# Side-chain swaps in a nanobody against a Hyalangium pilus assembly protein

A leucine in a β-strand, with both its backbone and its side chain within a binder's reach, marked the centre of this site. It belonged to the target, a pilus assembly protein N-terminal domain-containing protein from Hyalangium, and the binder was a 119-residue nanobody. No affinity was ever measured for these designs, so every structure and binding outcome here is a computed prediction.

Target sequence: MKKLIRSTLLAVSLFSVPVFAEENAKPAPEAKVETVTVRAGNSKSLNVPGLTKLALGNVEFAEVSTPGGNLIRIEGLKAGETTLLVWTGSGKRKEYRIVVQP

Starting nanobody: EVQLLESGGGLVQPGGSLRLSCAASGRSIGLLKMAWFRQAPGKERELVSEINKYGNIKYADSVKGRFTISRDNSKNTLYLQMNSLKPEDTAVYYCNAEYRDGGIFDFYWGQGTLVTVSS

Predicted starting complex, target first:
Amino acid sequence: MKKLIRSTLLAVSLFSVPVFAEENAKPAPEAKVETVTVRAGNSKSLNVPGLTKLALGNVEFAEVSTPGGNLIRIEGLKAGETTLLVWTGSGKRKEYRIVVQP
Amino acid sequence: EVQLLESGGGLVQPGGSLRLSCAASGRSIGLLKMAWFRQAPGKERELVSEINKYGNIKYADSVKGRFTISRDNSKNTLYLQMNSLKPEDTAVYYCNAEYRDGGIFDFYWGQGTLVTVSS
Repeated sequence: MKKLIRSTLLAVSLFSVPVFAEENAKPAPEAKVETVTVRAGNSKSLNVPGLTKLALGNVEFAEVSTPGGNLIRIEGLKAGETTLLVWTGSGKRKEYRIVVQP
Repeated sequence: EVQLLESGGGLVQPGGSLRLSCAASGRSIGLLKMAWFRQAPGKERELVSEINKYGNIKYADSVKGRFTISRDNSKNTLYLQMNSLKPEDTAVYYCNAEYRDGGIFDFYWGQGTLVTVSS
């Protein structure tokens, strides 16, 4: 049985957390994660041709429905942030950051 | 894991009727939101009718009173009865199913069946 890698790799260094939290979110991946902002109680729609699967990271903050085949309707429920992953028939996966404002 | 196979399309005169069928396999349609969509040449795909797992039904305004969606859980089949057909109903009709488990949605499409309404 394999052990958890994170526990193995090392508490030896007190810095494993800081290095990891420090800059890693920074430089490059800007345009790849699209942000969708919606006020709690309101909705926004995305047009996603060929939609085959989606996964909403936290249903506490937002609700999703698909009123028109290629449309994803995102309703804000509670202020917070979550992730929406979307797959299409081409096999591509897109990531959206969902920001729900009060 | 869900497969959908449409049938019943064809050529019909204005004012005529057709009944489309969508045979589902892999999962009971009683657990699914199911729908008919259509796509006419040069247009975007549009919702025609849907029925959710609780039996609630919606229709596009353009088909209300003429089309009836129904399902037979014992045959695992969705139907669309189309009456009083018009040339503007000409399209490829697609069966669609949505399975939801929490925040995860899986969507399934059939390959479509052509309906042509022409004099």

Numbering ran sequentially along each chain, without an antibody scheme. In the starting model, the nanobody's CDR3 loop lay alongside the target like an added β-strand, with binder G103, F105 and F107 making backbone hydrogen bonds to target L56, L54 and T52, respectively. The F105 ring rested on target L54 and V64, and the F107 ring on L51, T52, K53, L54 and T66. Binder R100 and D106 formed salt bridges with target E63 and K53, and binder E98 hydrogen-bonded to target T66. From the framework, F37 and W109 leaned on the target loop containing G68 and G69.

Each step made swaps in the parent sequence, meaning the best design up to that point, and was judged against it.

1. The I104L+F105H variant was predicted to bind the target worse. Binder I104 had only grazed target K53, L54 and A55, whereas leucine settled against A55. H105 kept the backbone bond to target L54 and still touched L54 and V64. A more polar ring may have suited those aliphatic side chains poorly, but the two swaps could not be separated.

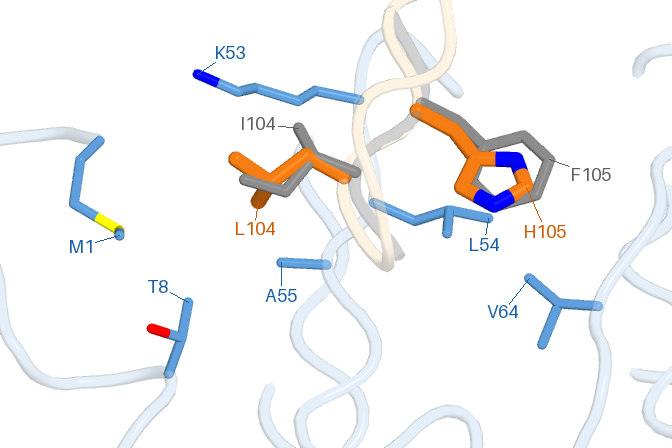
I104L+F105H near target K53, L54, A55 and V64, with old side chains in gray, new ones in orange and target residues in blue. The close-ups each come from a single predicted structure, whose polar contacts are dashed; the text counts only contacts that most of the models share.

2. Carrying F105M+F107W, the binder was expected to attach far less firmly. The phenylalanines had covered the target surface around L51, L54 and V64, and the variant could not be placed reliably. A flexible methionine may have covered it less well, or the indole may have been too large.

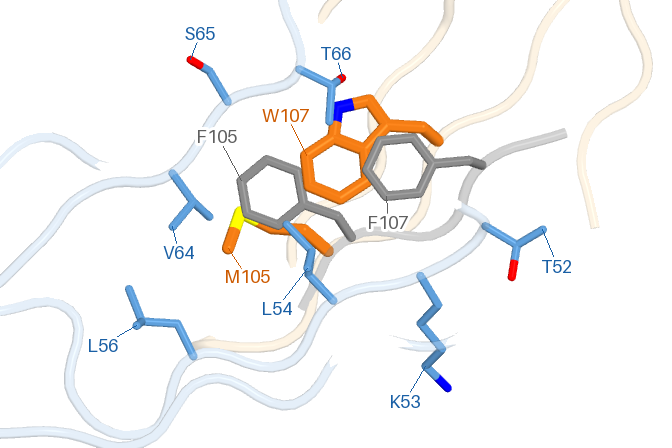
F105M+F107W with target T52, K53, L54, V64 and T66.

3. I104V+F105W was predicted to enhance affinity. Binder V104 lay against target K53 and A55, while W105 kept the backbone bond and extended its contacts from L54 and V64 to L56. The salt bridge from binder D106 to target K53 was lost. Broader hydrophobic contact plausibly outweighed that loss, though neither swap could take the credit alone. Both entered the parent sequence.

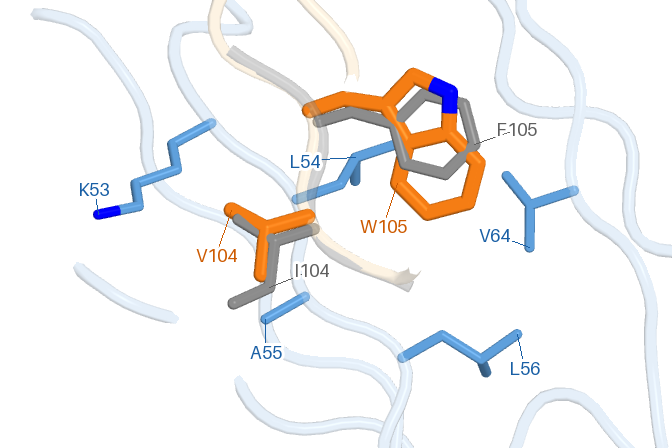
I104V+F105W with target K53, L54, A55, L56 and V64.

4. The G103L variant bound about as well in the prediction. Glycine had offered only its backbone bond to target L56. Leucine kept that bond and laid a side chain across L56, N58 and V59. The added contact brought no evident benefit, so the parent sequence kept glycine.

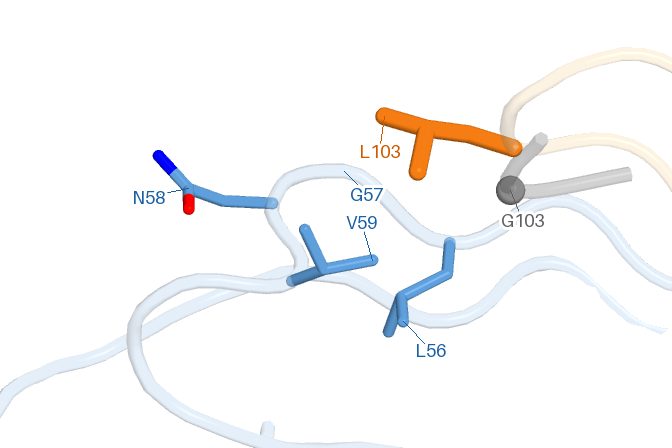
G103L with target L56, G57, N58 and V59.

5. With G103Y+F107V, the binder was expected to hold on far less firmly, and no dependable binding geometry emerged. Valine may have been too short to replace a ring that spanned target L51 to T66. Equally, tyrosine may have disturbed the backbone pairing that glycine made with target L56.

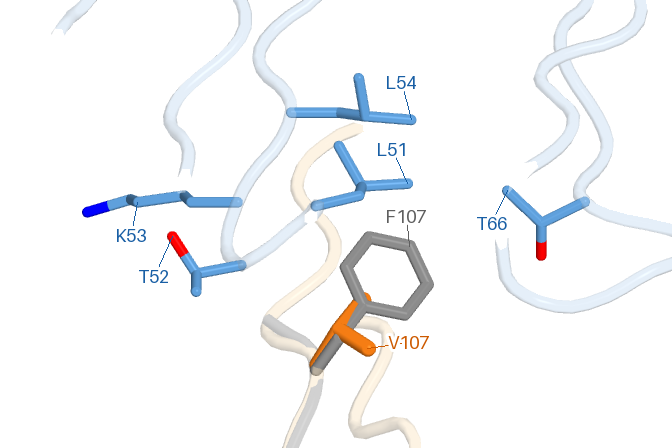
F107V, laid onto the earlier design's pose, with target L51, T52, K53, L54 and T66.

6. R100H+W105D was predicted to reduce affinity sharply. It removed both the arginine that paired with target E63 and the indole that covered L54, L56 and V64, and the binder's placement became uncertain. Burying a carboxylate among aliphatic side chains is costly, which made aspartate a likely contributor, although the arginine's share was unknown.

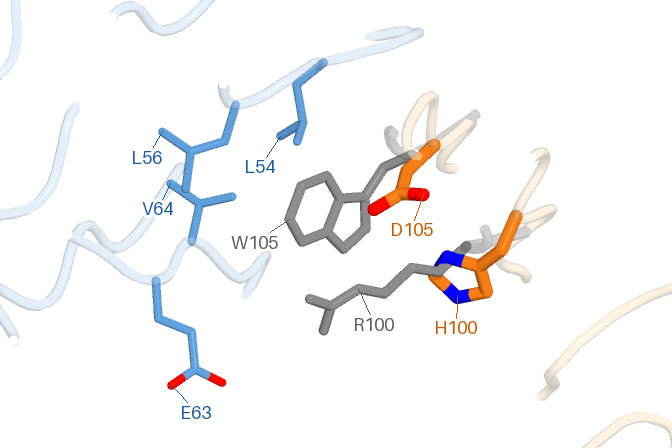
R100H+W105D with target L54, L56, E63 and V64.

7. The F107S variant was computed to bind far worse. Without the ring against target L51 through L54 and T66, no convincing complex formed. Serine could in principle have made the same backbone bond to T52, so this lone swap pointed to a need for hydrophobic bulk at binder position 107.

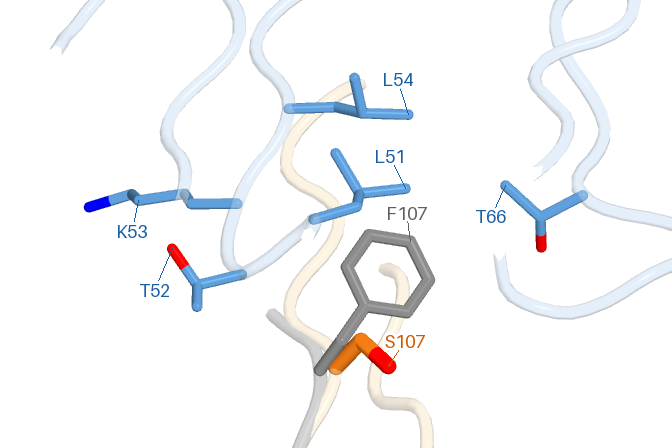
F107S, laid onto the earlier design's pose, with target L51, T52, K53, L54 and T66.

8. Carrying D101R, the binder was predicted to attach more firmly. Neither residue at this CDR3 position made lasting contact with the target, and binder V104 lost its contact with target K53, so the contacts did not explain the gain. Reversing the charge may have altered the loop's shape or longer-range electrostatics. R101 joined V104 and W105 in the parent sequence.

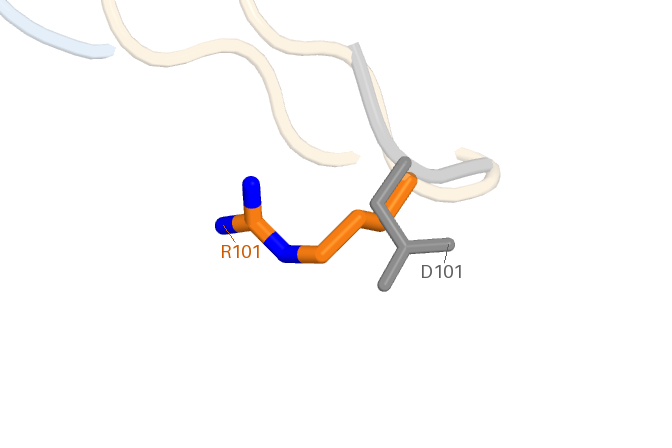
D101R, with no target residue near enough to be drawn.

9. W105T was predicted to cut affinity severely. Threonine preserved the backbone bond and side-chain contact with target L54, but no longer reached L56 or V64. Strand pairing was apparently not enough when a small, partly polar side chain left this hydrophobic patch uncovered.

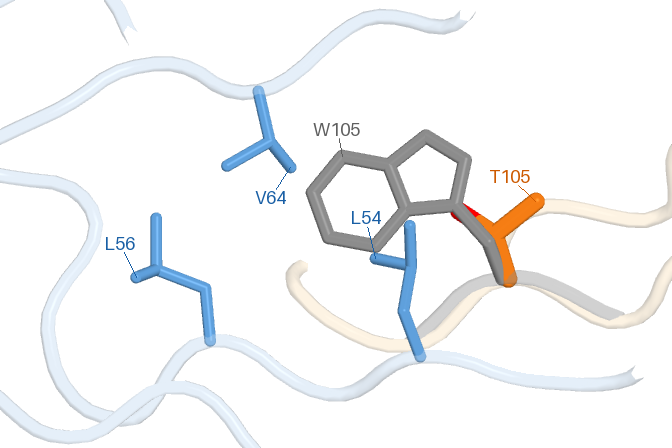
W105T with target L54, L56 and V64.

10. The G103D+F107Y variant was modelled as binding far worse. Both backbone bonds survived, D103 touched target L56, and binder V104 regained target K53. Y107 kept the ring's contacts except the one with K53. Such modest changes hardly explained the drop, though a charge beside L56 or a hydroxyl near L51 and L54 could each have carried a desolvation cost.

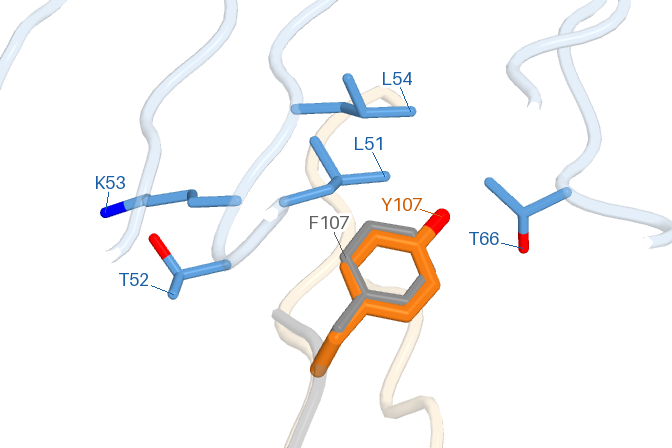
F107Y with target L51, T52, K53, L54 and T66.

11. With D106Q+F107D, the binder was expected to attach much less firmly, and it found no well-defined position on the target. Glutamine removed the negative charge beside target K53, while aspartate put one where the ring had met L51 and L54. The latter fitted the lesson of F107S, but both swaps may have contributed.

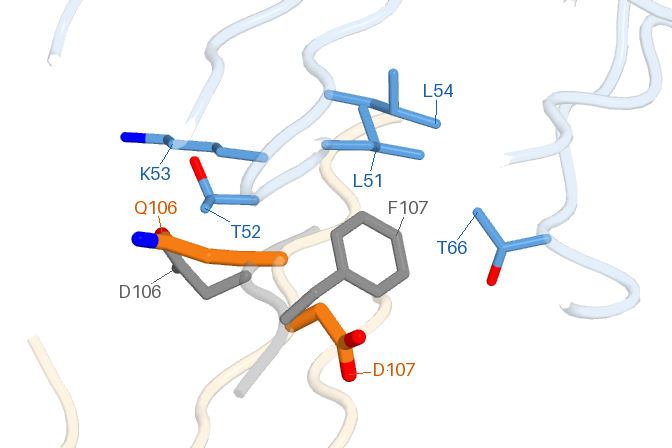
D106Q+F107D with target L51, T52, K53, L54 and T66.

12. D106P+F107Y was predicted to lower affinity greatly, leaving no trustworthy model of the contacts. Binder D106 had rested on target K53, between the residues that paired with L54 and T52. Proline restricts the backbone and lacks an amide hydrogen, so it may have distorted that stretch, although the tyrosine could also have been responsible.

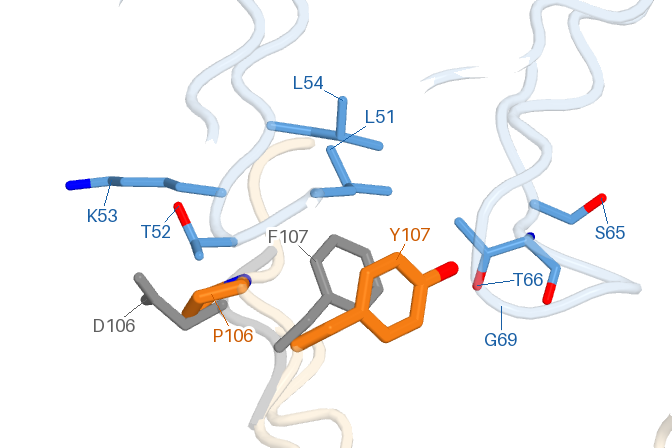
D106P+F107Y, laid onto the earlier design's pose, with target L51, T52, K53, L54 and T66.

13. The W105I variant was predicted to bind worse. Isoleucine held the backbone bond and the contact with target L54, but gave up L56 and V64. Elsewhere, binder R100 gained a hydrogen bond to the backbone of target V64, and binder V104 settled onto target A55. The penalty was milder than with threonine, plausibly because isoleucine is larger and wholly nonpolar.

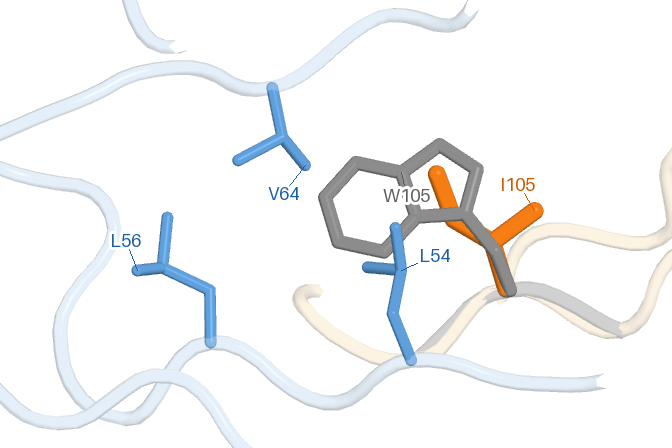
W105I with target L54, L56 and V64.

14. Carrying E98D+G103E, the binder was expected to grip far less firmly. D98 still hydrogen-bonded to target T66, and E103 kept the bond to L56 while touching V59. Target K53 regained its contact with binder V104 and its salt bridge with D106, but framework F37 lost target G69. That mixed picture did not account for so large a loss or single out either swap.

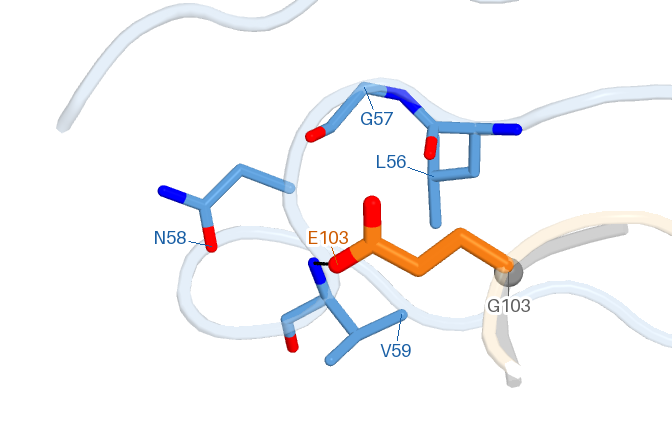
G103E with target L56, G57, N58 and V59.

15. D106N was predicted to reduce affinity. Aspartate had lain against target K53, whereas asparagine only brushed T52 and K53, although binder V104 recovered contact with the lysine. Since the two side chains are nearly the same size, the negative charge probably helped, even without a steady salt bridge in the parent sequence.

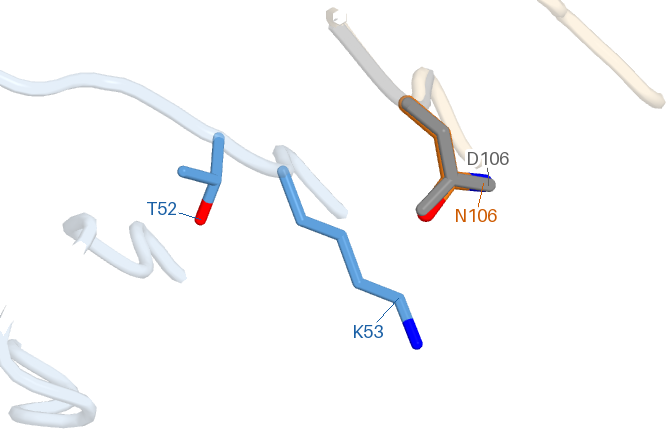
D106N with target T52 and K53.

16. The G103I variant was computed to bind far worse. Isoleucine kept the backbone bond to target L56 and added side-chain contact there, and binder V104 again met target K53, so the contacts showed no obvious defect. Leucine had been tolerated in an earlier parent sequence, which suggested that branching next to the backbone might strain this part of CDR3.

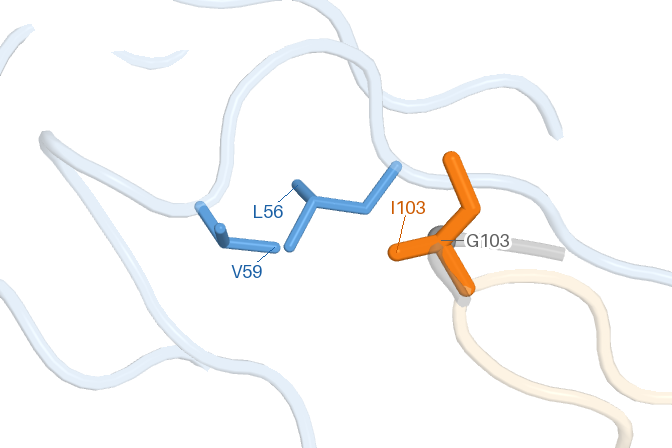
G103I with target L56 and V59.

17. With F107L, the binder was expected to attach less firmly. Leucine retained the backbone bond to target T52 and the contacts with L51, T52 and T66, but lost K53 and L54. It seemed to supply enough hydrophobic bulk to keep the binder in place, unlike serine, while fitting less well than phenylalanine alongside binder W105.

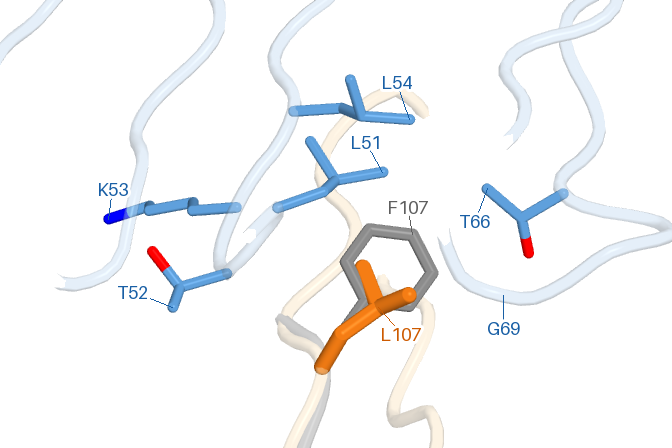
F107L with target L51, T52, K53, L54 and T66.

18. W105I+F107I was predicted to enhance affinity. Both backbone bonds held. I105 lacked the indole's reach to target L56 but touched L54 and V64, while I107 kept only L51 and T52 of the ring's neighbours. Binder R100 bonded to the backbone of target V64 and binder V104 met A55, but both changes had also accompanied the loss in step 13. Adding F107I thus turned an unfavourable swap into a favourable pair, perhaps by letting the strand settle so that I105 reached V64. F107I was never tried alone, and both swaps were carried forward.

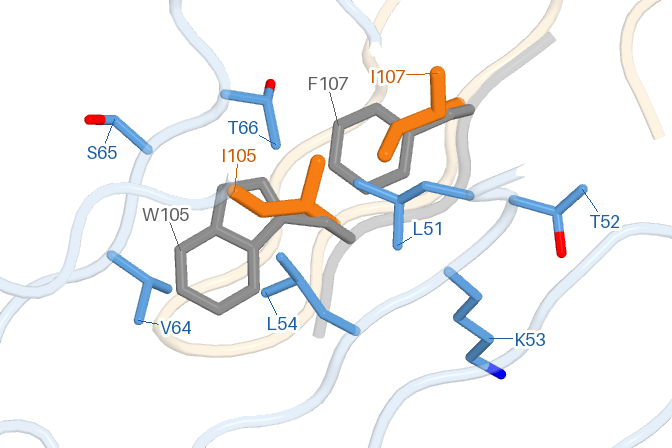
W105I+F107I with target L51, T52, K53, L54, V64 and T66.

The best design overall came from step 18. It differed from the start by D101R+I104V+F105I+F107I, had a confidently modelled interface, and was predicted to bind far better than the starting nanobody.

Final sequence: EVQLLESGGGLVQPGGSLRLSCAASGRSIGLLKMAWFRQAPGKERELVSEINKYGNIKYADSVKGRFTISRDNSKNTLYLQMNSLKPEDTAVYYCNAEYRRGGVIDIYWGQGTLVTVSS

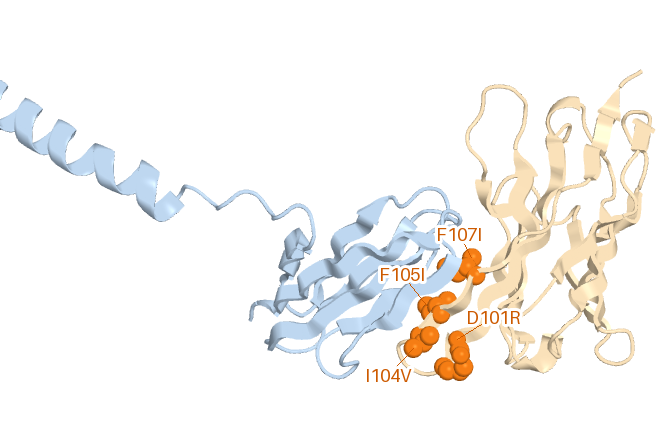
The whole final complex, with the target in pale blue, the binder in pale orange and the side chains that differ from the start as orange spheres.

For this target, the predictions favoured a CDR3 strand whose backbone at positions 103, 105 and 107 paired with target L56, L54 and T52. Binder positions 105 and 107 carried the hydrophobic centre of the interface and needed sizeable nonpolar side chains chosen as a pair. Isoleucine at both did best, and tryptophan with phenylalanine also served, whereas W105I or F107L alone lost ground.

Around that centre, the favoured binder had aspartate at 106 beside target K53, valine at 104 over target A55, and glycine at 103, where leucine was tolerated. Arginine at 101 did better than aspartate without any steady contact. Binder E98, R100, F37 and W109 completed the interface along target V64 to G69, though none was tested on its own.

The predictions argued against small polar side chains at 105 or 107, isoleucine at 103, and neutralising 106 to asparagine. Acidic residues at 103, 105 or 107, proline at 106, and tyrosine or tryptophan at 107 also looked worth avoiding, with less certainty because each appeared only alongside another swap.